Researcher: What is the target, and where does the binder sit?

Modeller: It is an SH2 domain-containing protein from Octopus bimaculoides. A nanobody starts against a largely aromatic patch of helices and loops. Every structure and binding effect described here is predicted by computer, not measured.

Researcher: The target sequence is: MVDDYWKASDFNGPKEVSMKLLTALEESGAYMVRESENKVAPKTLLVYCAELKRTQKYQIFYEDTPKPKYYLKKGIEFSSLEELIYHYFYHSISNEYESKLLIPYTYVQNWEAVLEKCMQEEK

The starting nanobody, numbered sequentially rather than by an antibody scheme, is: QVQLVESGGGLVQAGDSLRLSCAASGRKVFIPDVGWFRQAPGKERERVASIESFFGRTDYADSVKGRFTISRDNAKRTLYLQMNTLKPEDTAVYYCAAEDSKRRLYWGQGTQVTVSS

Predicted starting complex, target first:
């Protein structure tokens, strides 16, 4: 397993830029994972939904007792963040619209230029 | 787009080893599935080995299990096929192939492997 695939969706920039970046990229199924200050849901998952023409935001919940569990929704739980991402590559998060984790945002063409533009707009 | 270039083929004796390489160039594209295929004269192209990007799970054709090993180096954007204990029936043009998230296939030009008895 190569860790850079799992790190390719990590976003360490300003929180307010994350939504703007994915929306501006307009790539169906482009996703990112960023940190959250919420200890019960320590990460936030963002994914662009082309059907809705907007970015959807989900909390990634974490419990470590008795064993590590990651989930977006109780009842569909995973032993690792990697298994969660793998599952939603093939299965839509929503029953209402197609929302799959198809491409880490760093794999979208010109993502760096778009990020730079979004960063400038926030200043 | 992505371009794939195979190398490392050649003429070898039965029992020899070869290591094939497939270098990717051009735009970086998310590739959830990569593999090696081969086509012998007069036969259909067949899958030899594949590796998926999520967990590195591998799959092999029965005819090569235990003899061939697929691996990759993402930093170098390179896919490898280590071929040990080669047999005349392994003679073929070997292709690397990549499949992106939209099921689009990218093929290399192929590299000839010839195994003499």
């Amino acid at each position: 397993m190569v860790d850079d695939y799992w790190k390719a969706s990590d976003f360490n920039g300003p929180k307010e830029v994350s939504m703007k970046l994915l929306t501006a990229l307009e790539e169906s199924g482009a996703y990112m994972v960023r940190e959250s200050e919420n200890k019960v849901a320590p990460k936030t998952l963002l994914v662009y939904c082309a059907e809705l023409k907007r970015t959807q935001k989900y909390q990634i919940f974490y419990e470590d007792t008795p064993k590590p569990k990651y989930y977006l929704k109780k009842g569909i739980e995973f032993s690792s963040l990697e298994e969660l991402i793998y599952h939603y590559f093939y299965h839509s998060i929503s029953n209402e619209y197609e929302s799959k984790l198809l491409i880490p945002y760093t794999y979208v063409q010109n993502w760096e230029a778009v990020l730079e533009k979004c960063m400038q707009e926030e200043k | 787009q992505v371009q794939l270039v195979e190398s490392g083929g050649g003429l070898v004796q039965a029992g020899d080893s070869l290591r094939l390489s497939c270098a990717a160039s051009g735009r970086k594209v998310f590739i959830p599935d990569v593999g090696w295929f081969r086509q012998a004269p007069g036969k259909e192209r067949e899958r030899v080995a594949s590796i998926e990007s999520f967990f590195g799970r591998t799959d092999y054709a029965d005819s090569v299990k235990g003899r061939f090993t697929i691996s990759r180096d993402n930093a170098k954007r390179t896919l490898y096929l280590q071929m040990n204990t080669l047999k005349p029936e392994d003679t073929a043009v070997y292709y690397c192939a990549a499949e992106d998230s939209k099921r689009r296939l990218y093929w290399g030009q192929g590299t000839q492997v010839t195994v003499s008895s």

What does S53G+S101P do to this baseline?

Modeller: The predicted effect is strongly negative. In the baseline, CDR2's S53 rests on target Y5 and CDR3's S101 on target F89. The new design has no reliable pose, so contacts cannot explain the loss.

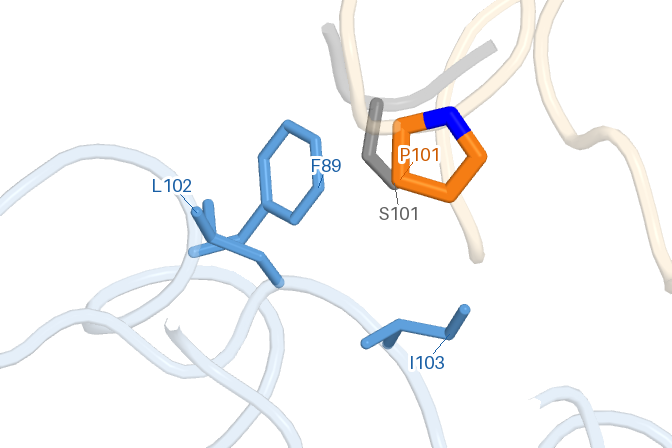
S101P laid onto the earlier pose near target F89, L102 and I103, with the old side chain gray, the new orange and target residues blue. Each close-up shows one of several predicted models, with close polar atoms joined by dashes; the text follows the consensus of the predictions, so the two can differ.

Researcher: And F30V+P32T, in CDR1?

Modeller: It is expected to reduce affinity sharply. F30 lies against target Y5, L102, P104 and Y107, and P32 against target F89. No dependable pose remains, perhaps because valine is too small and threonine more polar.

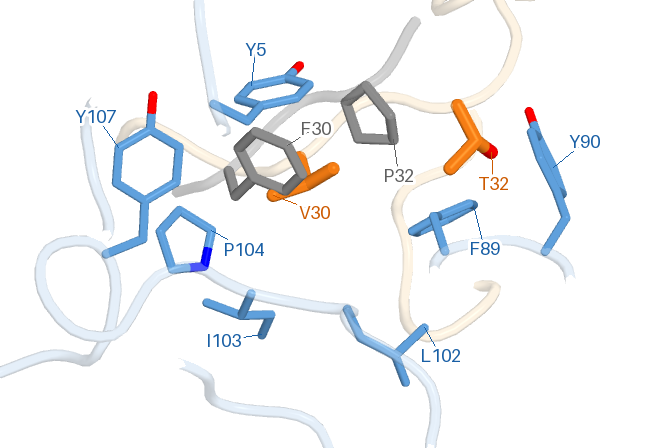
F30V+P32T with target Y5, F89, P104 and Y107.

Researcher: What about F30L+F55Y?

Modeller: That design is far less likely to bind, by the model, and its placement is uncertain. Leucine removes the ring at 30, while tyrosine adds a hydroxyl where CDR2's F55 meets target E82, E83 and Y86. Either could be responsible.

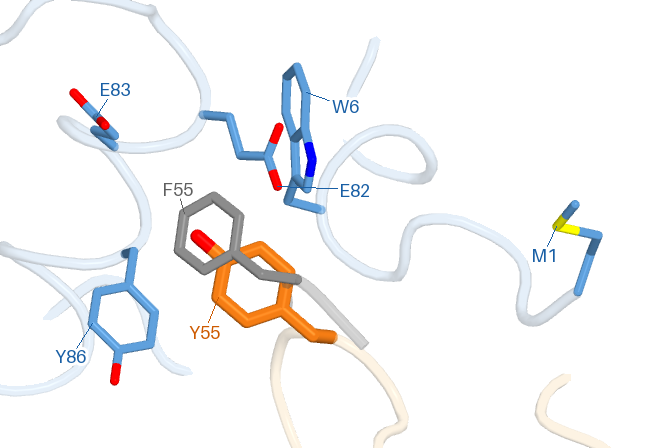
F55Y with target W6, E82, E83 and Y86.

Researcher: How does V29M+R57P fare?

Modeller: Predicted binding is essentially unchanged, so the baseline stays. CDR1's V29 only grazes target Y107, and methionine makes no lasting contact. Proline removes the salt bridge from CDR2's R57 to target E83. That bridge seems dispensable, though new packing elsewhere, including binder S53 on target Y86, may compensate.

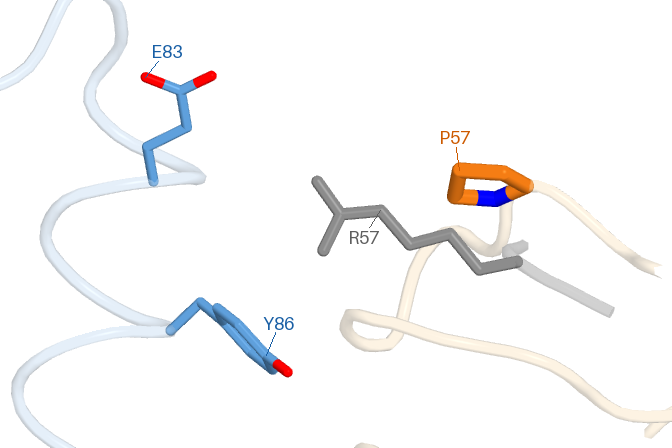
R57P with target E83 and Y86.

Researcher: What happens with S101P+K102Y, in CDR3?

Modeller: Predicted binding is improved, and this becomes the baseline. P101 keeps the contact with target F89 and adds target L102. Where K102 had no steady partner, tyrosine packs against target S28 and L102 and hydrogen-bonds to target E27 and the S28 backbone. Its ring and hydroxyl plausibly suit this partly polar loop surface, though the replacements share the credit. Binder R27 also gains a hydrogen bond to target Q109.

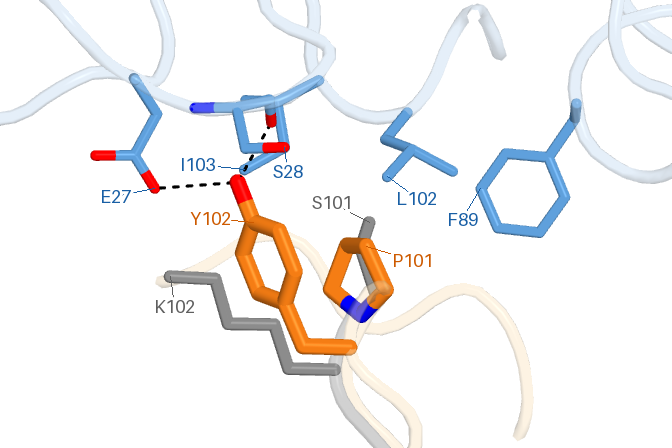
S101P+K102Y with target E27, S28, F89 and L102.

Researcher: And R27K+F54I?

Modeller: It is predicted to impair binding severely, leaving no trustworthy pose. Lysine shortens the CDR1 side chain that reaches target Q109. CDR2's F54 nestles among target W6, Y86 and F89, its backbone hydrogen-bonded to W6, and isoleucine may fit those rings poorly.

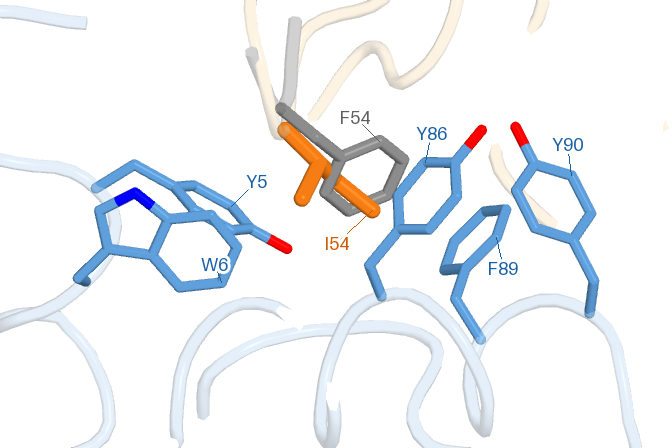
F54I with target W6, Y86 and F89.

Researcher: What does F30I+F55W do?

Modeller: The predicted effect is negative. I30 keeps target Y5 and Y107 and adds I103, while the bulkier W55 loses target E82. The pose shifts and binder Y102 loses its hydrogen bonds, suggesting that shape matters here as well as hydrophobicity.

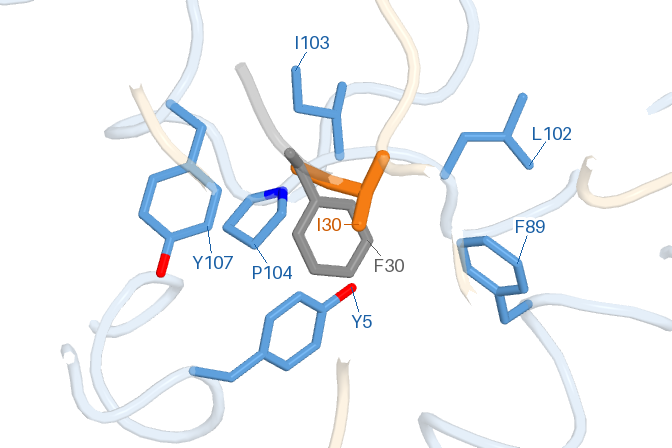
F30I with target Y5, I103 and Y107.

Researcher: How about P32I+S53G?

Modeller: This is expected to enhance affinity and is carried forward as the baseline. I32 packs against target F89, as proline did. S53 had no steady contact by now, and glycine just brushes target V2 and Y5. Binder R27 loses its hydrogen bond, but new ones involving backbone link CDR1's I31 to target Y5 and framework N74 to target M1. Removing a proline and a side chain may let the loops settle closer. Both replacements from the first design are now present, so their effect evidently depends on context.

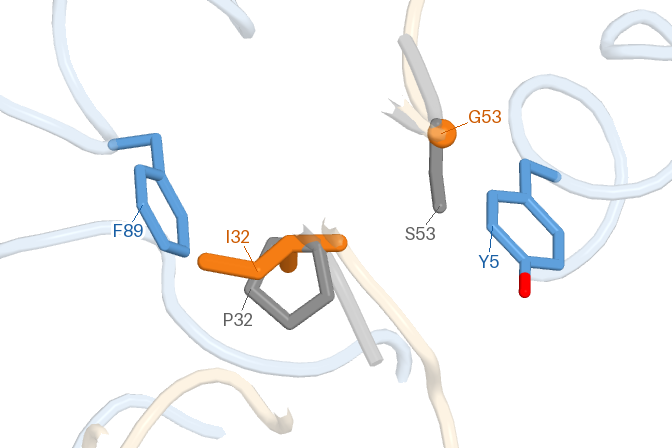
P32I+S53G with target Y5 and F89.

Researcher: And F55H+G56M, in CDR2?

Modeller: Predicted binding is greatly reduced. Histidine hydrogen-bonds to target E83 and keeps Y86, but loses W6 and E82. Methionine reaches target V2, where glycine had no stable contact. These gains apparently cannot offset the lost packing and the lost backbone hydrogen bonds of binder I31 and F54.

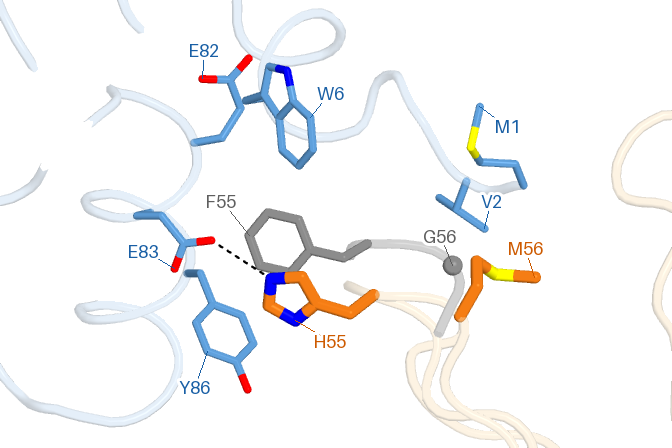
F55H+G56M with target V2, W6, E83 and Y86.

Researcher: What about F30E+R57H?

Modeller: The model finds it much less likely to bind, with no convincing pose. R57 now only skims target E83, so the likelier cause is putting a charge where F30 meets target Y5, I103, P104 and Y107.

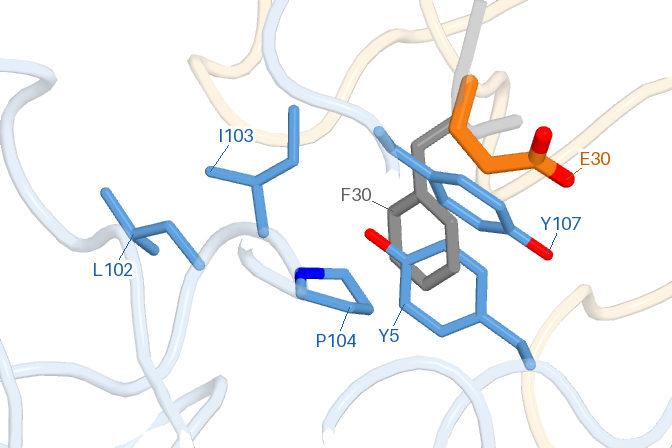
F30E with target Y5, I103, P104 and Y107.

Researcher: How does G53S+F54S fare?

Modeller: The predicted effect is heavily negative, and the pose is unresolved. Earlier baselines tolerate serine at 53, so suspicion falls on S54, too small and polar to replace a ring among target W6, Y86 and F89.

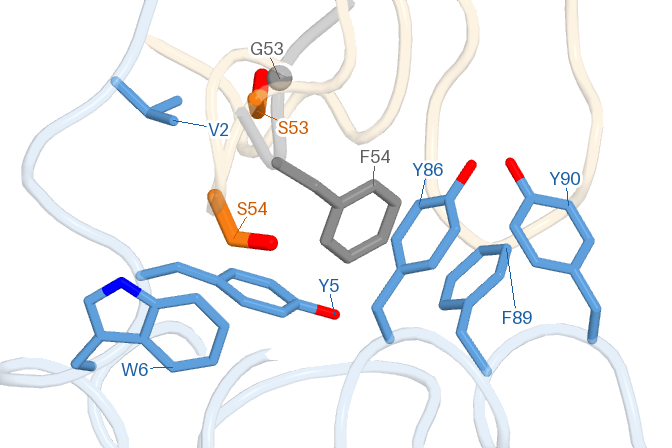
G53S+F54S with target V2, Y5, W6, Y86 and F89.

Researcher: And F30L+I32L?

Modeller: It is expected to reduce affinity substantially. L30 keeps target Y5 and Y107 but loses I103 and P104, while L32 keeps target F89 and adds M1. Binder F54 and N74 lose their hydrogen bonds. Leucine may cover less of the surface than F30's flat ring.

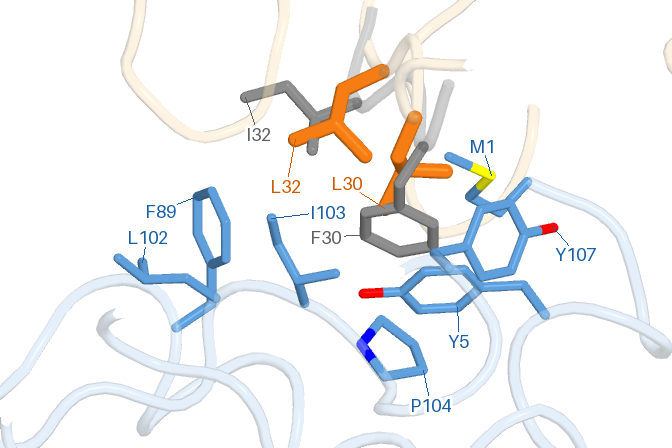
F30L+I32L with target M1, Y5, F89 and Y107.

Researcher: What does K28M+F55Y do?

Modeller: It is predicted to impair binding markedly. CDR1's K28 lies against target Y107, which methionine hardly reaches. Y55 keeps target W6 and Y86 but loses E82 and E83, perhaps because its hydroxyl needs room. Binder F30 also slips off target I103 and P104.

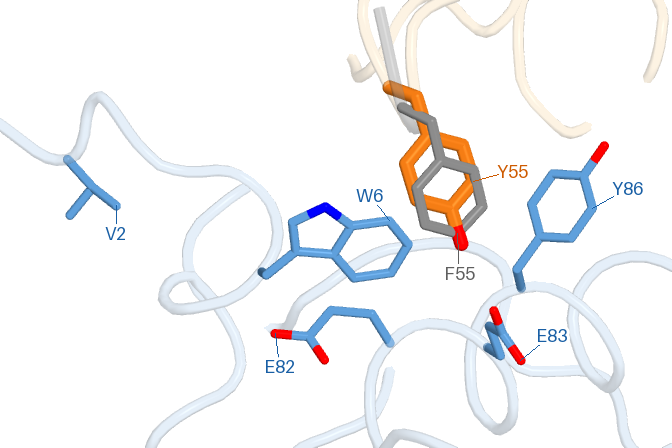
F55Y with target W6, E82, E83 and Y86.

Researcher: How about I31F+F54D?

Modeller: Predicted binding is drastically reduced, and no credible pose emerges. Phenylalanine adds bulk beside I31's hydrogen bond to target Y5, while aspartate brings charge into the aromatic cluster that holds F54. Both could be costly.

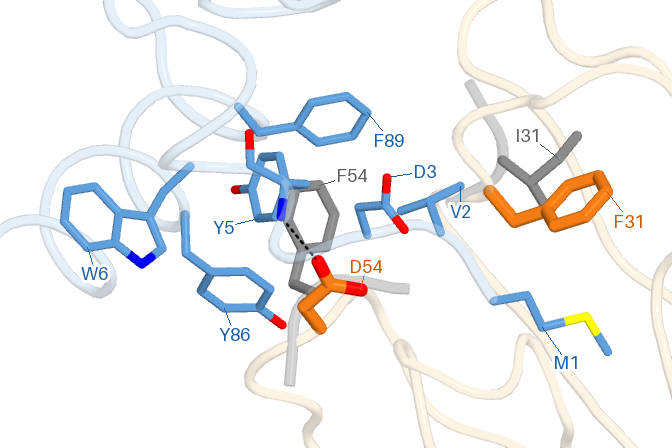
I31F+F54D with target Y5, W6, Y86 and F89.

Researcher: And V29A+G56E?

Modeller: This design is far less likely to bind, by the model, and cannot be placed reliably. V29 scarcely meets target Y107 and G56 has no steady partner, so contacts don't explain it. Loop shape may be involved.

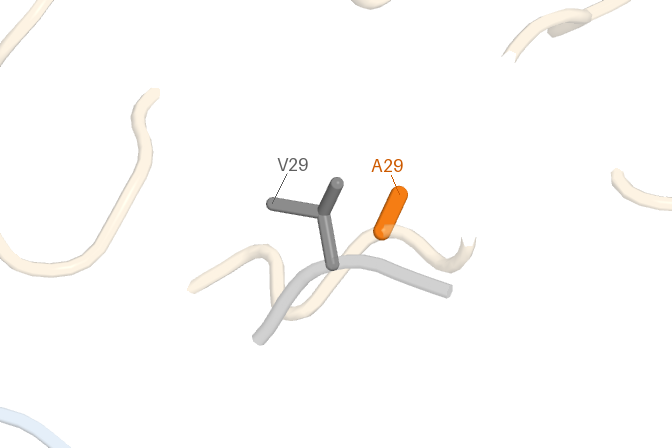
V29A, with no target residue close enough to draw.

Researcher: What happens with F30Y+I31L?

Modeller: The predicted effect is strongly negative. Y30 keeps target Y5 and Y107 but loses I103 and P104, and L31 lacks the backbone hydrogen bond to target Y5. The pose shifts, suggesting that even similar side chains can disturb CDR1's fit.

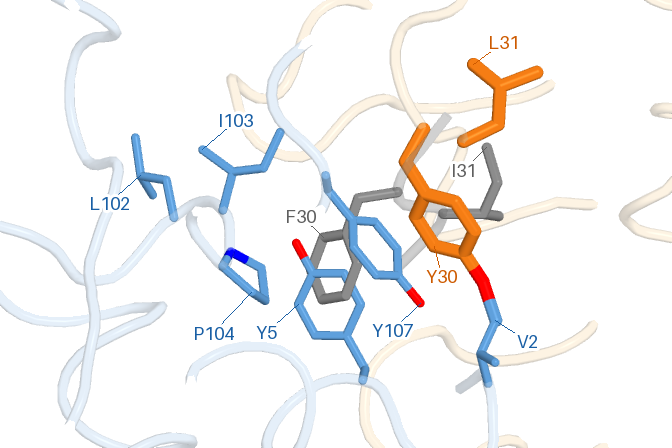
F30Y+I31L with target Y5, I103, P104 and Y107.

Researcher: And I31V+F55L?

Modeller: It is expected to reduce affinity greatly. V31 merely grazes target Y5, without the hydrogen bond. L55 keeps only target Y86, and binder F54 loses its bond to target W6. The smaller side chains probably leave the interface underpacked.

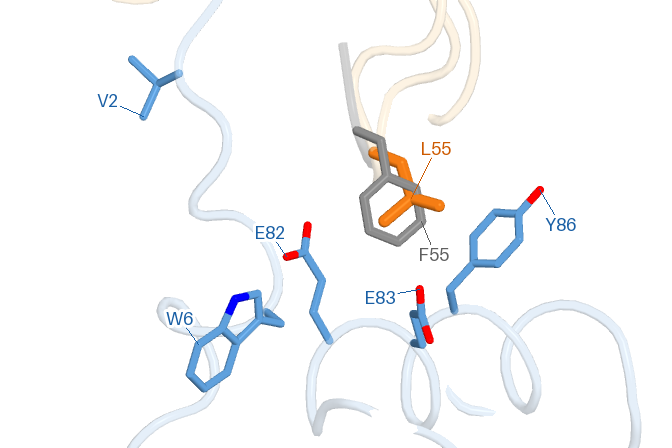
I31V+F55L with target W6, E82, E83 and Y86.

Researcher: Which design is best overall?

Modeller: The one carrying P32I+S53G+S101P+K102Y. Its predicted binding is much improved over the start, with moderate confidence in the interface. Its sequence is: QVQLVESGGGLVQAGDSLRLSCAASGRKVFIIDVGWFRQAPGKERERVASIEGFFGRTDYADSVKGRFTISRDNAKRTLYLQMNTLKPEDTAVYYCAAEDPYRRLYWGQGTQVTVSS

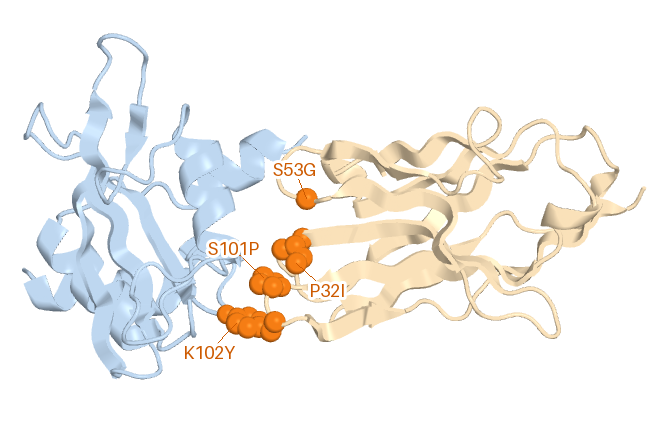
The final complex, target pale blue and binder pale orange, with side chains that differ from the start as orange spheres.

Researcher: What does this target want from a binder?

Modeller: The predictions favor three binder phenylalanines: F30 against target Y5, I103, P104 and Y107; F54 among target W6, Y86 and F89; and F55 across target W6, E82, E83 and Y86. They also favor nonpolar I32 and P101 on target F89, glycine at binder 53, and a tyrosine at binder 102 that both packs and hydrogen-bonds at target E27 and S28. Binder I31 and F54 appear to need their backbones positioned for hydrogen bonding, whereas R57's salt bridge looks optional.

The predictions argue against replacing those phenylalanines, whether with charged, smaller or other aromatic residues, and against altering binder I31 or G56. Since every replacement comes paired with another, these individual preferences remain inferences.